Editing a minibinder against a hydroxylase domain

A tryptophan ends the chain of the target, an aspartyl/asparaginyl/proline hydroxylase domain-containing protein, and a helix of the 65-residue starting binder rests against it. All structures and effects on binding here are computed, not measured.

Target: MENINWKKQHCGVIQGEYADVLELMPDLAELLKSFPENPNDFIWDVKVHMLMPNQYPCIPNWHRDMIPRDSELKEDESKIDESKPMYLWLSNAPLTIFKDEYGEEYEVEAGKWHRFTQRDWHCGQPAKEFTWHGLIRACHKDLGINSKTVNNPFENKSVLRRHCQVYLDAGNFKW

Starting binder: MIVKFIFDEETGEVTVDVTKGGKKKKLVVKSKEAVDLMFDSNIDPSQIKELKSLKKELVEKALSL

Here is the predicted structure of the unmutated complex.
């Protein structure tokens, strides 16, 4: 698998169906073909961002993705469906860490598909140097039905939005 | 204090979301120059410094709301 030149990809956040992402970013074709499941069962998030030192590629607080919530917006673990996975792929590591069921932290290995579920706590880590970062998340489409953000966020009419989202800790950022 | 920046290429808007002491503050400004810098794959050191300075000003402005 060839290294992707992330500086030359569509910078920003792209969310869409497999075919749409592949059409917009054809250089990802071999990477996406390595996906271990049927890619049409998933909604794809591709994030390509320039990170400055101490910037985070994703939410730096411990969180869970697509966590089900009740009518009062409280997390509802009874609705977690571990049979409907998500996957994470990182161009550089370690910019995301997870906790296992015993609370032990582990790093996501770059260049490999990391399977996870709604139960899995994770957070972004700060870049140590100026870097271009590619982050890909594949979410099983059935997870969108139970998402807290909208009744079905994967039915969003806008498939592709070009925006850049970065996080920093203002108390530790070297201005 | 975690700050979220959103740079929107279509609108040229920069959104700054700050949470401090349980209070949420949001600033939206138009700065196509800042957005263009965030999407520039050939950004150089002087442009990086400019972008850092702008981000600092935006955080301070958001906190003053």
């Amino acid at each position: 698998m060839e290294n992707i030149n992330w500086k030359k990809q569509h910078c920003g956040v792209i969310q869409g169906e497999y075919a749409d992402v592949l059409e917009l970013m054809p250089d990802l074709a071999e990477l996406l073909k390595s996906f271990p499941e049927n890619p049409n069962d998933f909604i794809w998030d591709v994030k390509v961002h320039m990170l400055m030192p101490n910037q985070y590629p994703c939410i730096p607080n411990w969180h869970r993705d697509m966590i089900p919530r009740d009518s009062e917006l409280k997390e509802d673990e009874s609705k977690i469906d571990e049979s409907k996975p998500m996957y994470l792929w990182l161009s550089n590591a370690p910019l995301t860490i997870f906790k296992d069921e015993y609370g032990e932290e582990y790093e996501v290995e770059a260049g490999k598909w990391h399977r996870f579920t709604q139960r899995d706590w994770h957070c972004g880590q700060p870049a140590k140097e100026f870097t271009w970062h590619g982050l890909i998340r594949a979410c099983h489409k059935d997870l969108g039905i139970n998402s807290k953000t909208v009744n079905n966020p994967f039915e969003n009419k806008s498939v592709l939005r070009r925006h850049c989202q970065v996080y920093l800790d203002a108390g530790n950022f070297k201005w | 204090m975690i700050v979220k920046f959103i740079f929107d290429e279509e609108t040229g808007e920069v959104t700054v979301d700050v949470t401090k002491g349980g209070k949420k503050k949001k600033l939206v400004v138009k700065s196509k120059e800042a957005v263009d810098l965030m999407f520039d794959s050939n950004i150089d050191p002087s442009q990086i410094k400019e972008l850092k300075s702008l981000k600092k000003e935006l955080v301070e402005k958001a906190l003053s709301l």

That tryptophan is target W175, met by the binder's second helix. The binder's first strand pairs with target residues R162 to A170, and its first helix lies against target C164. Each design edits the running best and is compared with it.

1. Q: I only have budget for edits predicted to improve binding. Does E9D/D40E/K56V qualify?

A: It doesn't; predicted binding goes down. Binder loop residue E9 had a salt bridge with target R162, D40 grazed target W132, and K56 lay against target W175. The variant cannot be placed reliably, and no single edit can be blamed.

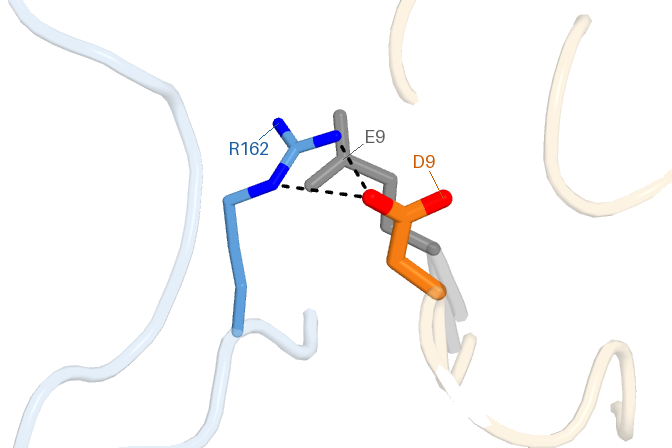
E9D beside target R162, with the old side chain gray, the new one orange and target residues blue. The close-ups each come from a single predicted structure, whose polar contacts are dashed; the text follows the consensus of the predictions, so the two can differ.

2. Q: For K4T, in which direction does predicted binding move?

A: Downward. On the binder's strand, K4 hydrogen-bonded to target Q165 and lay along target Y167. Threonine suits strands but may lack that reach; its binding position is uncertain.

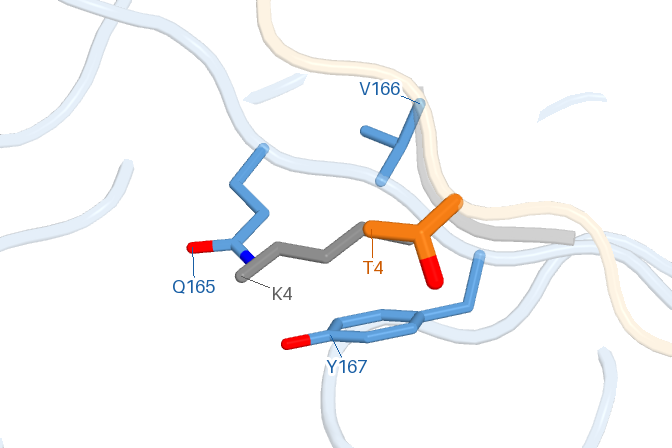
K4T with target Q165, V166 and Y167.

3. Q: Is modelled binding better after F39E/D40W/K55V?

A: No, it's worse. Binder F39 nestled against target C11, H163 and C164, D40 skimmed target W132, and K55 met target M52 and W175. Replacing an aromatic ring with a charge could be costly, but the edits are not separated and no dependable complex emerges.

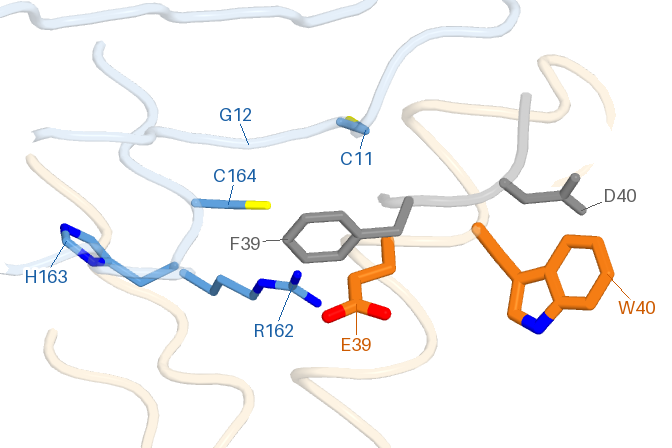
F39E and D40W with target C11, H163 and C164.

4. Q: Does E10A earn a place in the budget?

A: It doesn't; predicted binding is about flat. Glutamate and alanine both only brush target R162 from this binder loop, so the charge seems to add little.

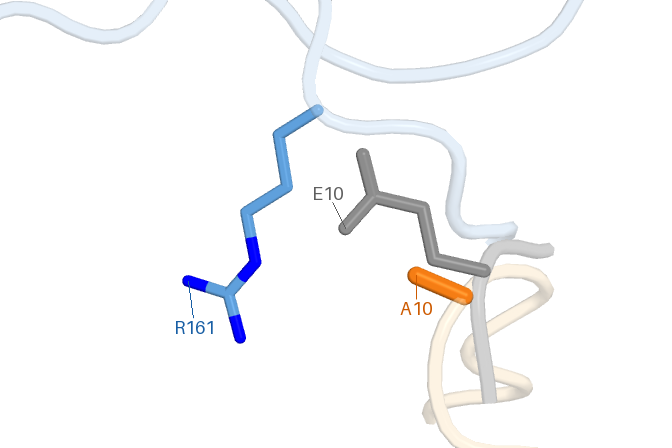
E10A near target R161.

5. Q: Which way does F7L/E9S/K52R shift expected binding?

A: Downward. Binder F7 paired with target C164, E9 engaged target R162, and K52 touched target M52, F173 and W175. With no trustworthy placement for the variant, the cause stays open.

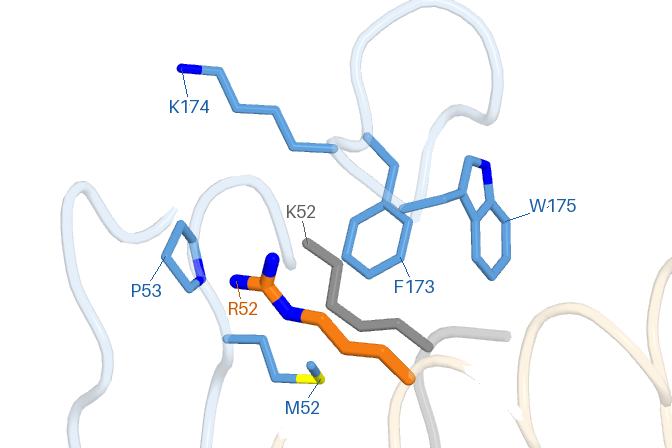
K52R with target M52, F173 and W175.

6. Q: Is predicted binding better after M38Q, or not?

A: Far better, yes. In the binder's first helix, methionine simply rested on target C164. Glutamine keeps that contact and hydrogen-bonds to the backbone of target M50, probably because it offers an amide at a similar reach. This becomes the running best.

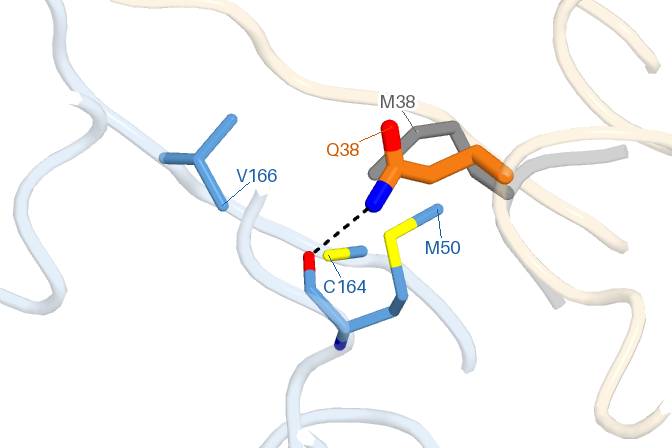
M38Q with target M50, C164 and V166.

7. Q: On the same budget, does F39Y qualify?

A: It doesn't; modelled binding falls. Tyrosine gains a hydrogen bond to the backbone of target C164 but loses target H163, and binder E9 lets go of target R162. Accommodating the hydroxyl may disturb that end of the strand pairing.

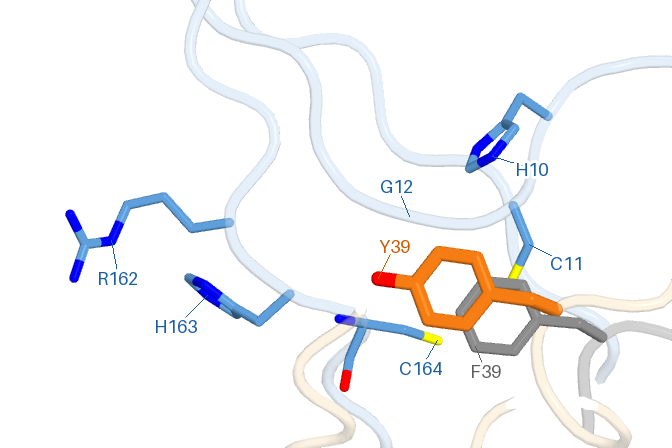
F39Y with target C11, R162, H163 and C164.

8. Q: For M1R/V3N/F7D, what is the direction of any predicted change?

A: Sharply downward. Binder M1, V3 and F7 made backbone hydrogen bonds with target A170, L168 and C164 respectively. Polar replacements may weaken the strand or its nonpolar face, though the variant has no reliable placement and the edits cannot be judged singly.

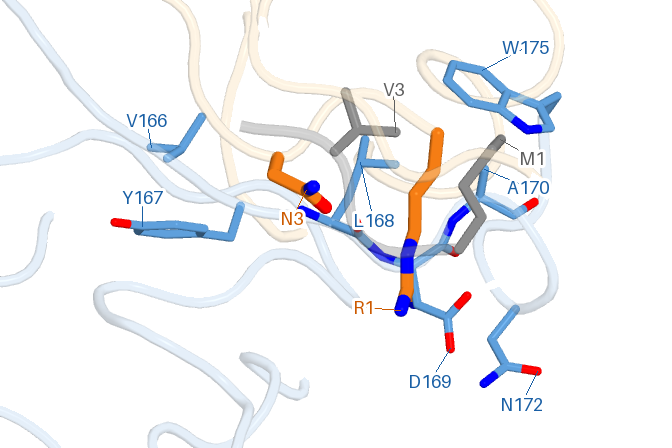
V3N and M1R, laid onto the earlier design's pose, with target L168, D169 and A170.

9. Q: Does K55M bring better computed binding?

A: Yes, it's better. In the binder's second helix, lysine hydrogen-bonded to target Q55 and touched target W175. Methionine gives up the bond and lies against target F173 and W175, suggesting that this aromatic patch prefers an uncharged neighbor. The edit joins M38Q in the running best.

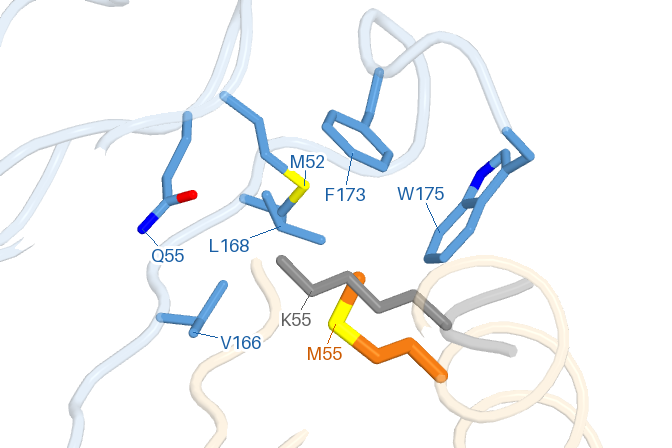
K55M with target Q55, F173 and W175.

10. Q: Is D40N worth funding?

A: No; predicted binding stays about level. Neither side chain holds a lasting target contact from this binder loop. Binder N42 gains a hydrogen bond to the backbone of target M50, without evident benefit.

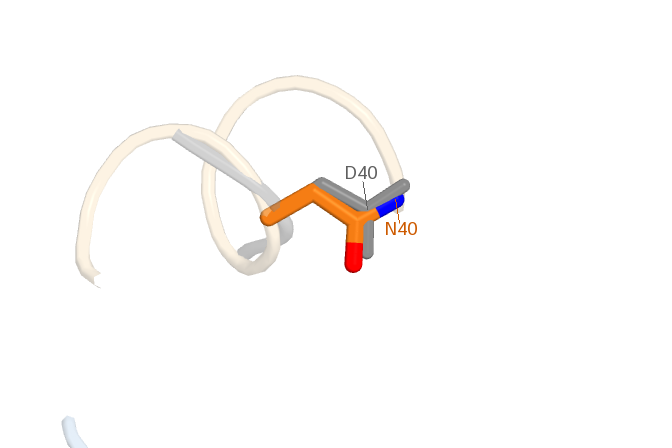
D40N, with no target residue close enough to draw.

11. Q: In which direction does F7R take modelled binding?

A: Steeply downward. Arginine retains the backbone pairing with target C164 but loses the ring's contact with target V166. Binder N42 also leaves target C11 and M50. A charge seems ill suited to this nonpolar face of the strand.

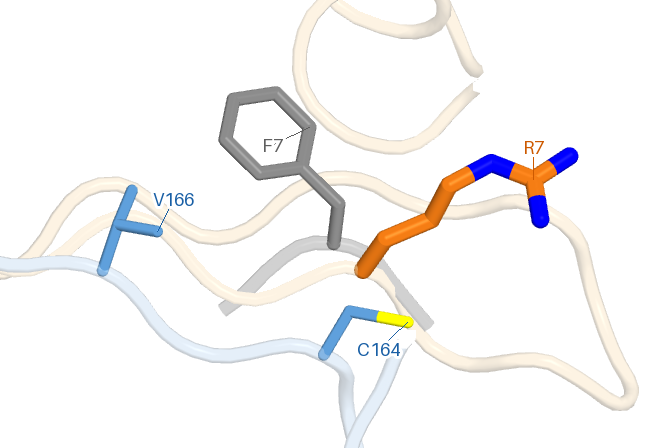
F7R with target C164 and V166.

12. Q: Is predicted binding better after M55E?

A: No, it's far worse. Glutamate hydrogen-bonds to target Q55 but abandons target F173 and W175. As with lysine, that bond apparently does not make up for putting a charge beside the aromatic patch.

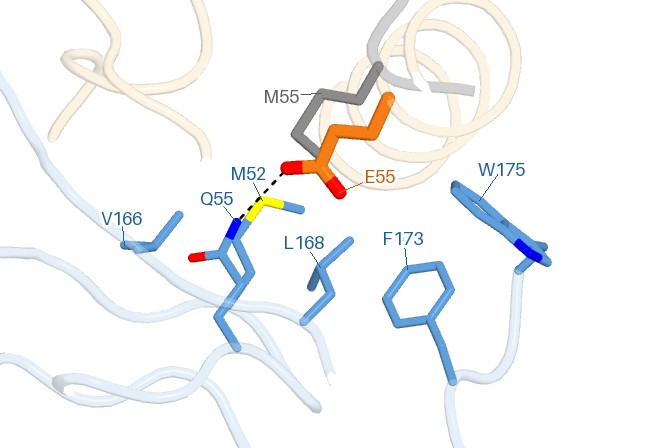
M55E with target Q55, F173 and W175.

13. Q: Does E9L/S41R/M55Q qualify for the budget?

A: It qualifies; predicted binding goes up. Binder L9 loses the salt bridge to target R162 but keeps the backbone bond and lies against that residue. Where binder S41 grazed target M50, R41 hydrogen-bonds to the backbone of target K7. Binder Q55 keeps target W175 while losing F173. This design cannot apportion the credit, and all three edits enter the running best.

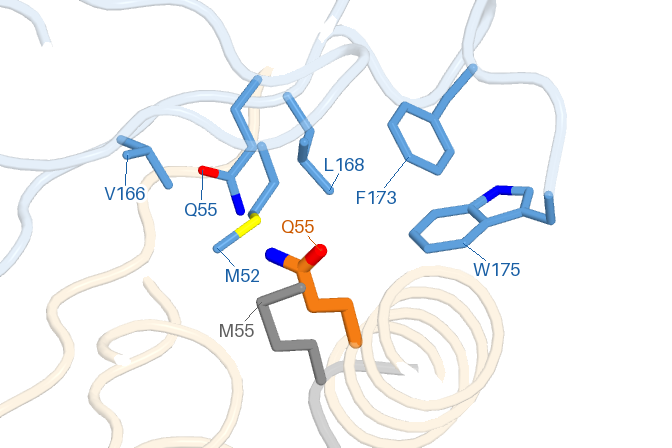
M55Q with target M52, F173 and W175.

14. Q: For D40S, which way does expected binding go?

A: There is no clear change. Aspartate only skims target M52 and F130, and serine does likewise while also brushing target M50. The position appears peripheral.

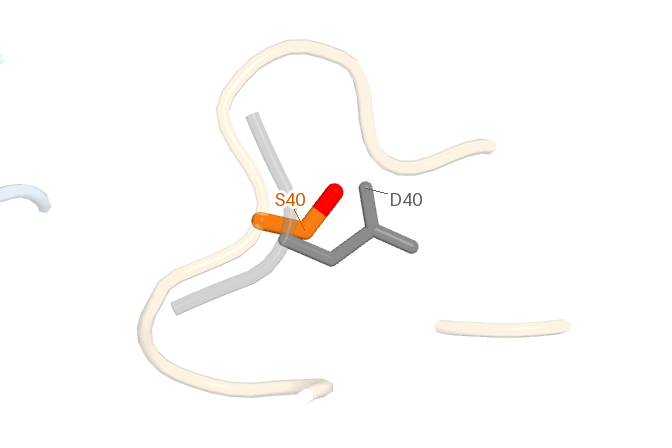
D40S, with no target residue within drawing range.

15. Q: Is computed binding better after L37H, or not?

A: Not; it's worse. Both residues touch target M52 only lightly from the binder's first helix, so direct contacts explain little. Binder I43 loses target M52, perhaps reflecting a local rearrangement.

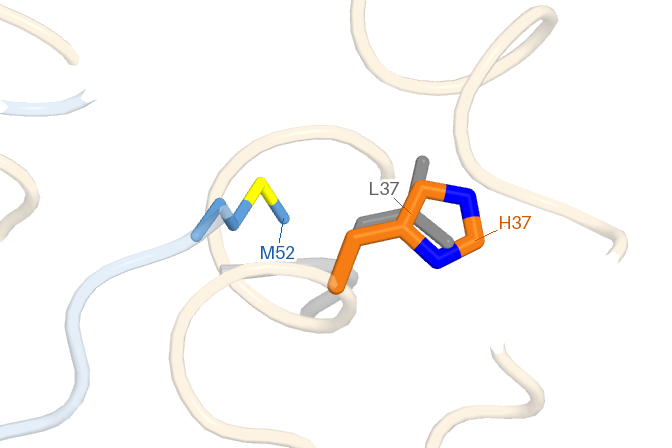
L37H near target M52.

16. Q: Should the budget go to Q38Y?

A: No; predicted binding drops steeply. Tyrosine still hydrogen-bonds to the backbone of target M50 and touches target C164, but loses the bond that binder Q38 now makes to target Q55. Binder F7 and D8 also lose contacts with the target strand, so the ring may be too bulky.

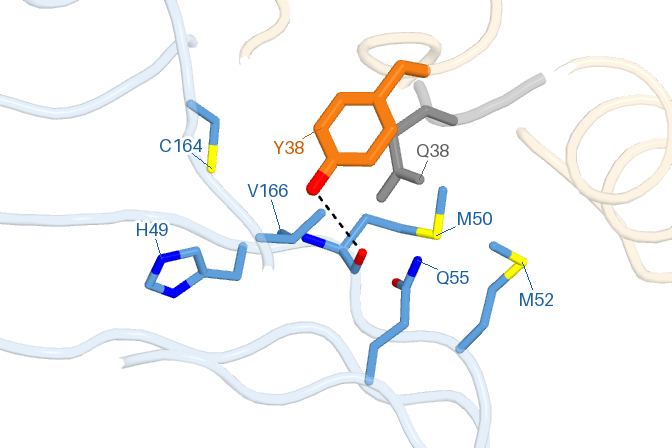
Q38Y with target M50, Q55 and C164.

17. Q: What direction does modelled binding take with Q55M?

A: Downward. Methionine keeps target W175 and adds target M52, yet the hydrogen bonds from binder Q38 to target Q55 and binder D8 to target H163 vanish. With L9 and R41 present, glutamine is favored at binder position 55, possibly because it better supports those polar contacts.

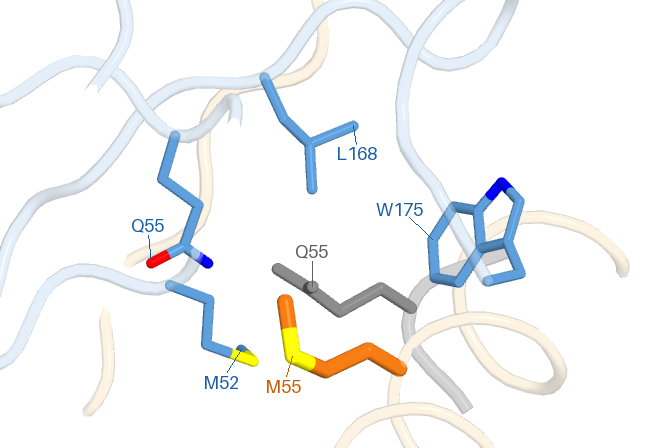
Q55M with target M52, Q55 and W175.

18. Q: Is predicted binding better after Q38N?

A: No, it's much worse. Asparagine touches target M50 and C164 but hydrogen-bonds to neither the M50 backbone nor target Q55. One methylene shorter, its amide probably cannot reach them.

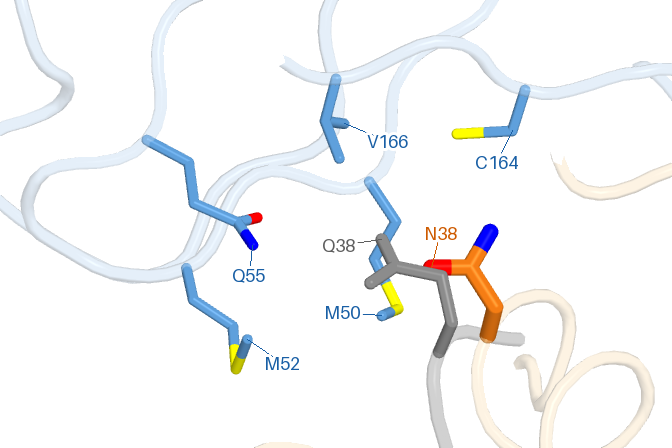
Q38N with target M50, Q55 and C164.

19. Q: With funds only for predicted gains, does R41K qualify?

A: It doesn't; expected binding falls sharply. From the binder's loop, lysine keeps arginine's bond to the backbone of target K7 and adds contacts with target K8, Q9 and W132. Meanwhile, binder Q38 loses target Q55, and binder D8 loses its bond to target H163. The local gains may come at the expense of the wider fit.

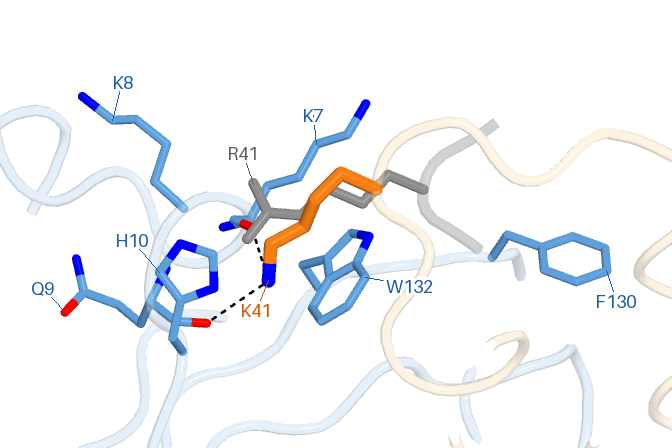
R41K with target K7, K8, Q9 and W132.

The overall best is design 13, carrying E9L/M38Q/S41R/K55Q relative to the start. Its predicted binding is far better than the starting binder's, and its interface is modelled with confidence.

Final binder: MIVKFIFDLETGEVTVDVTKGGKKKKLVVKSKEAVDLQFDRNIDPSQIKELKSLQKELVEKALSL

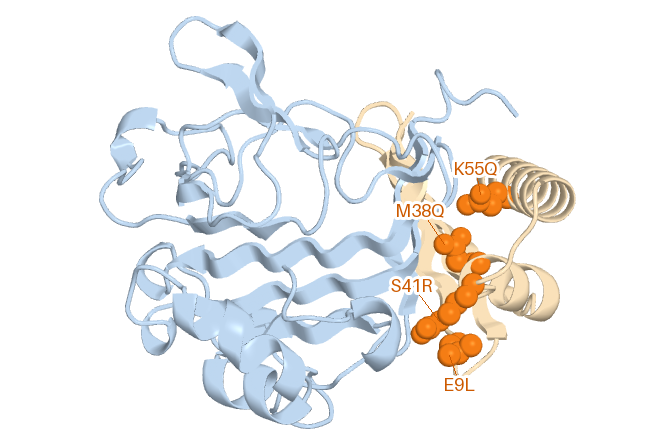
The whole final complex, target pale blue and binder pale orange, with side chains that differ from the start as orange spheres.

For this target, the predictions favor a binder strand paired along target R162 to A170, with lysine over threonine at binder position 4 and phenylalanine over arginine at 7. In the first helix they favor L37, F39 without an added hydroxyl and, most clearly, Q38, whose amide reaches the backbone of target M50 and target Q55. Shorter or bulkier residues at 38 fare much worse.

Against target W175, they favor an uncharged side chain at binder position 55, with glutamine ahead of methionine in the final setting; glutamate is the one to avoid most. Arginine is preferred to lysine at binder position 41, beside target K7. Binder positions 10 and 40 tolerate the single edits tried, and the best design does without a salt bridge at 9. Extra local contacts bring no assured gain in predicted binding, particularly when the hydrogen bonds of binder Q38 or contacts along the paired strands are lost.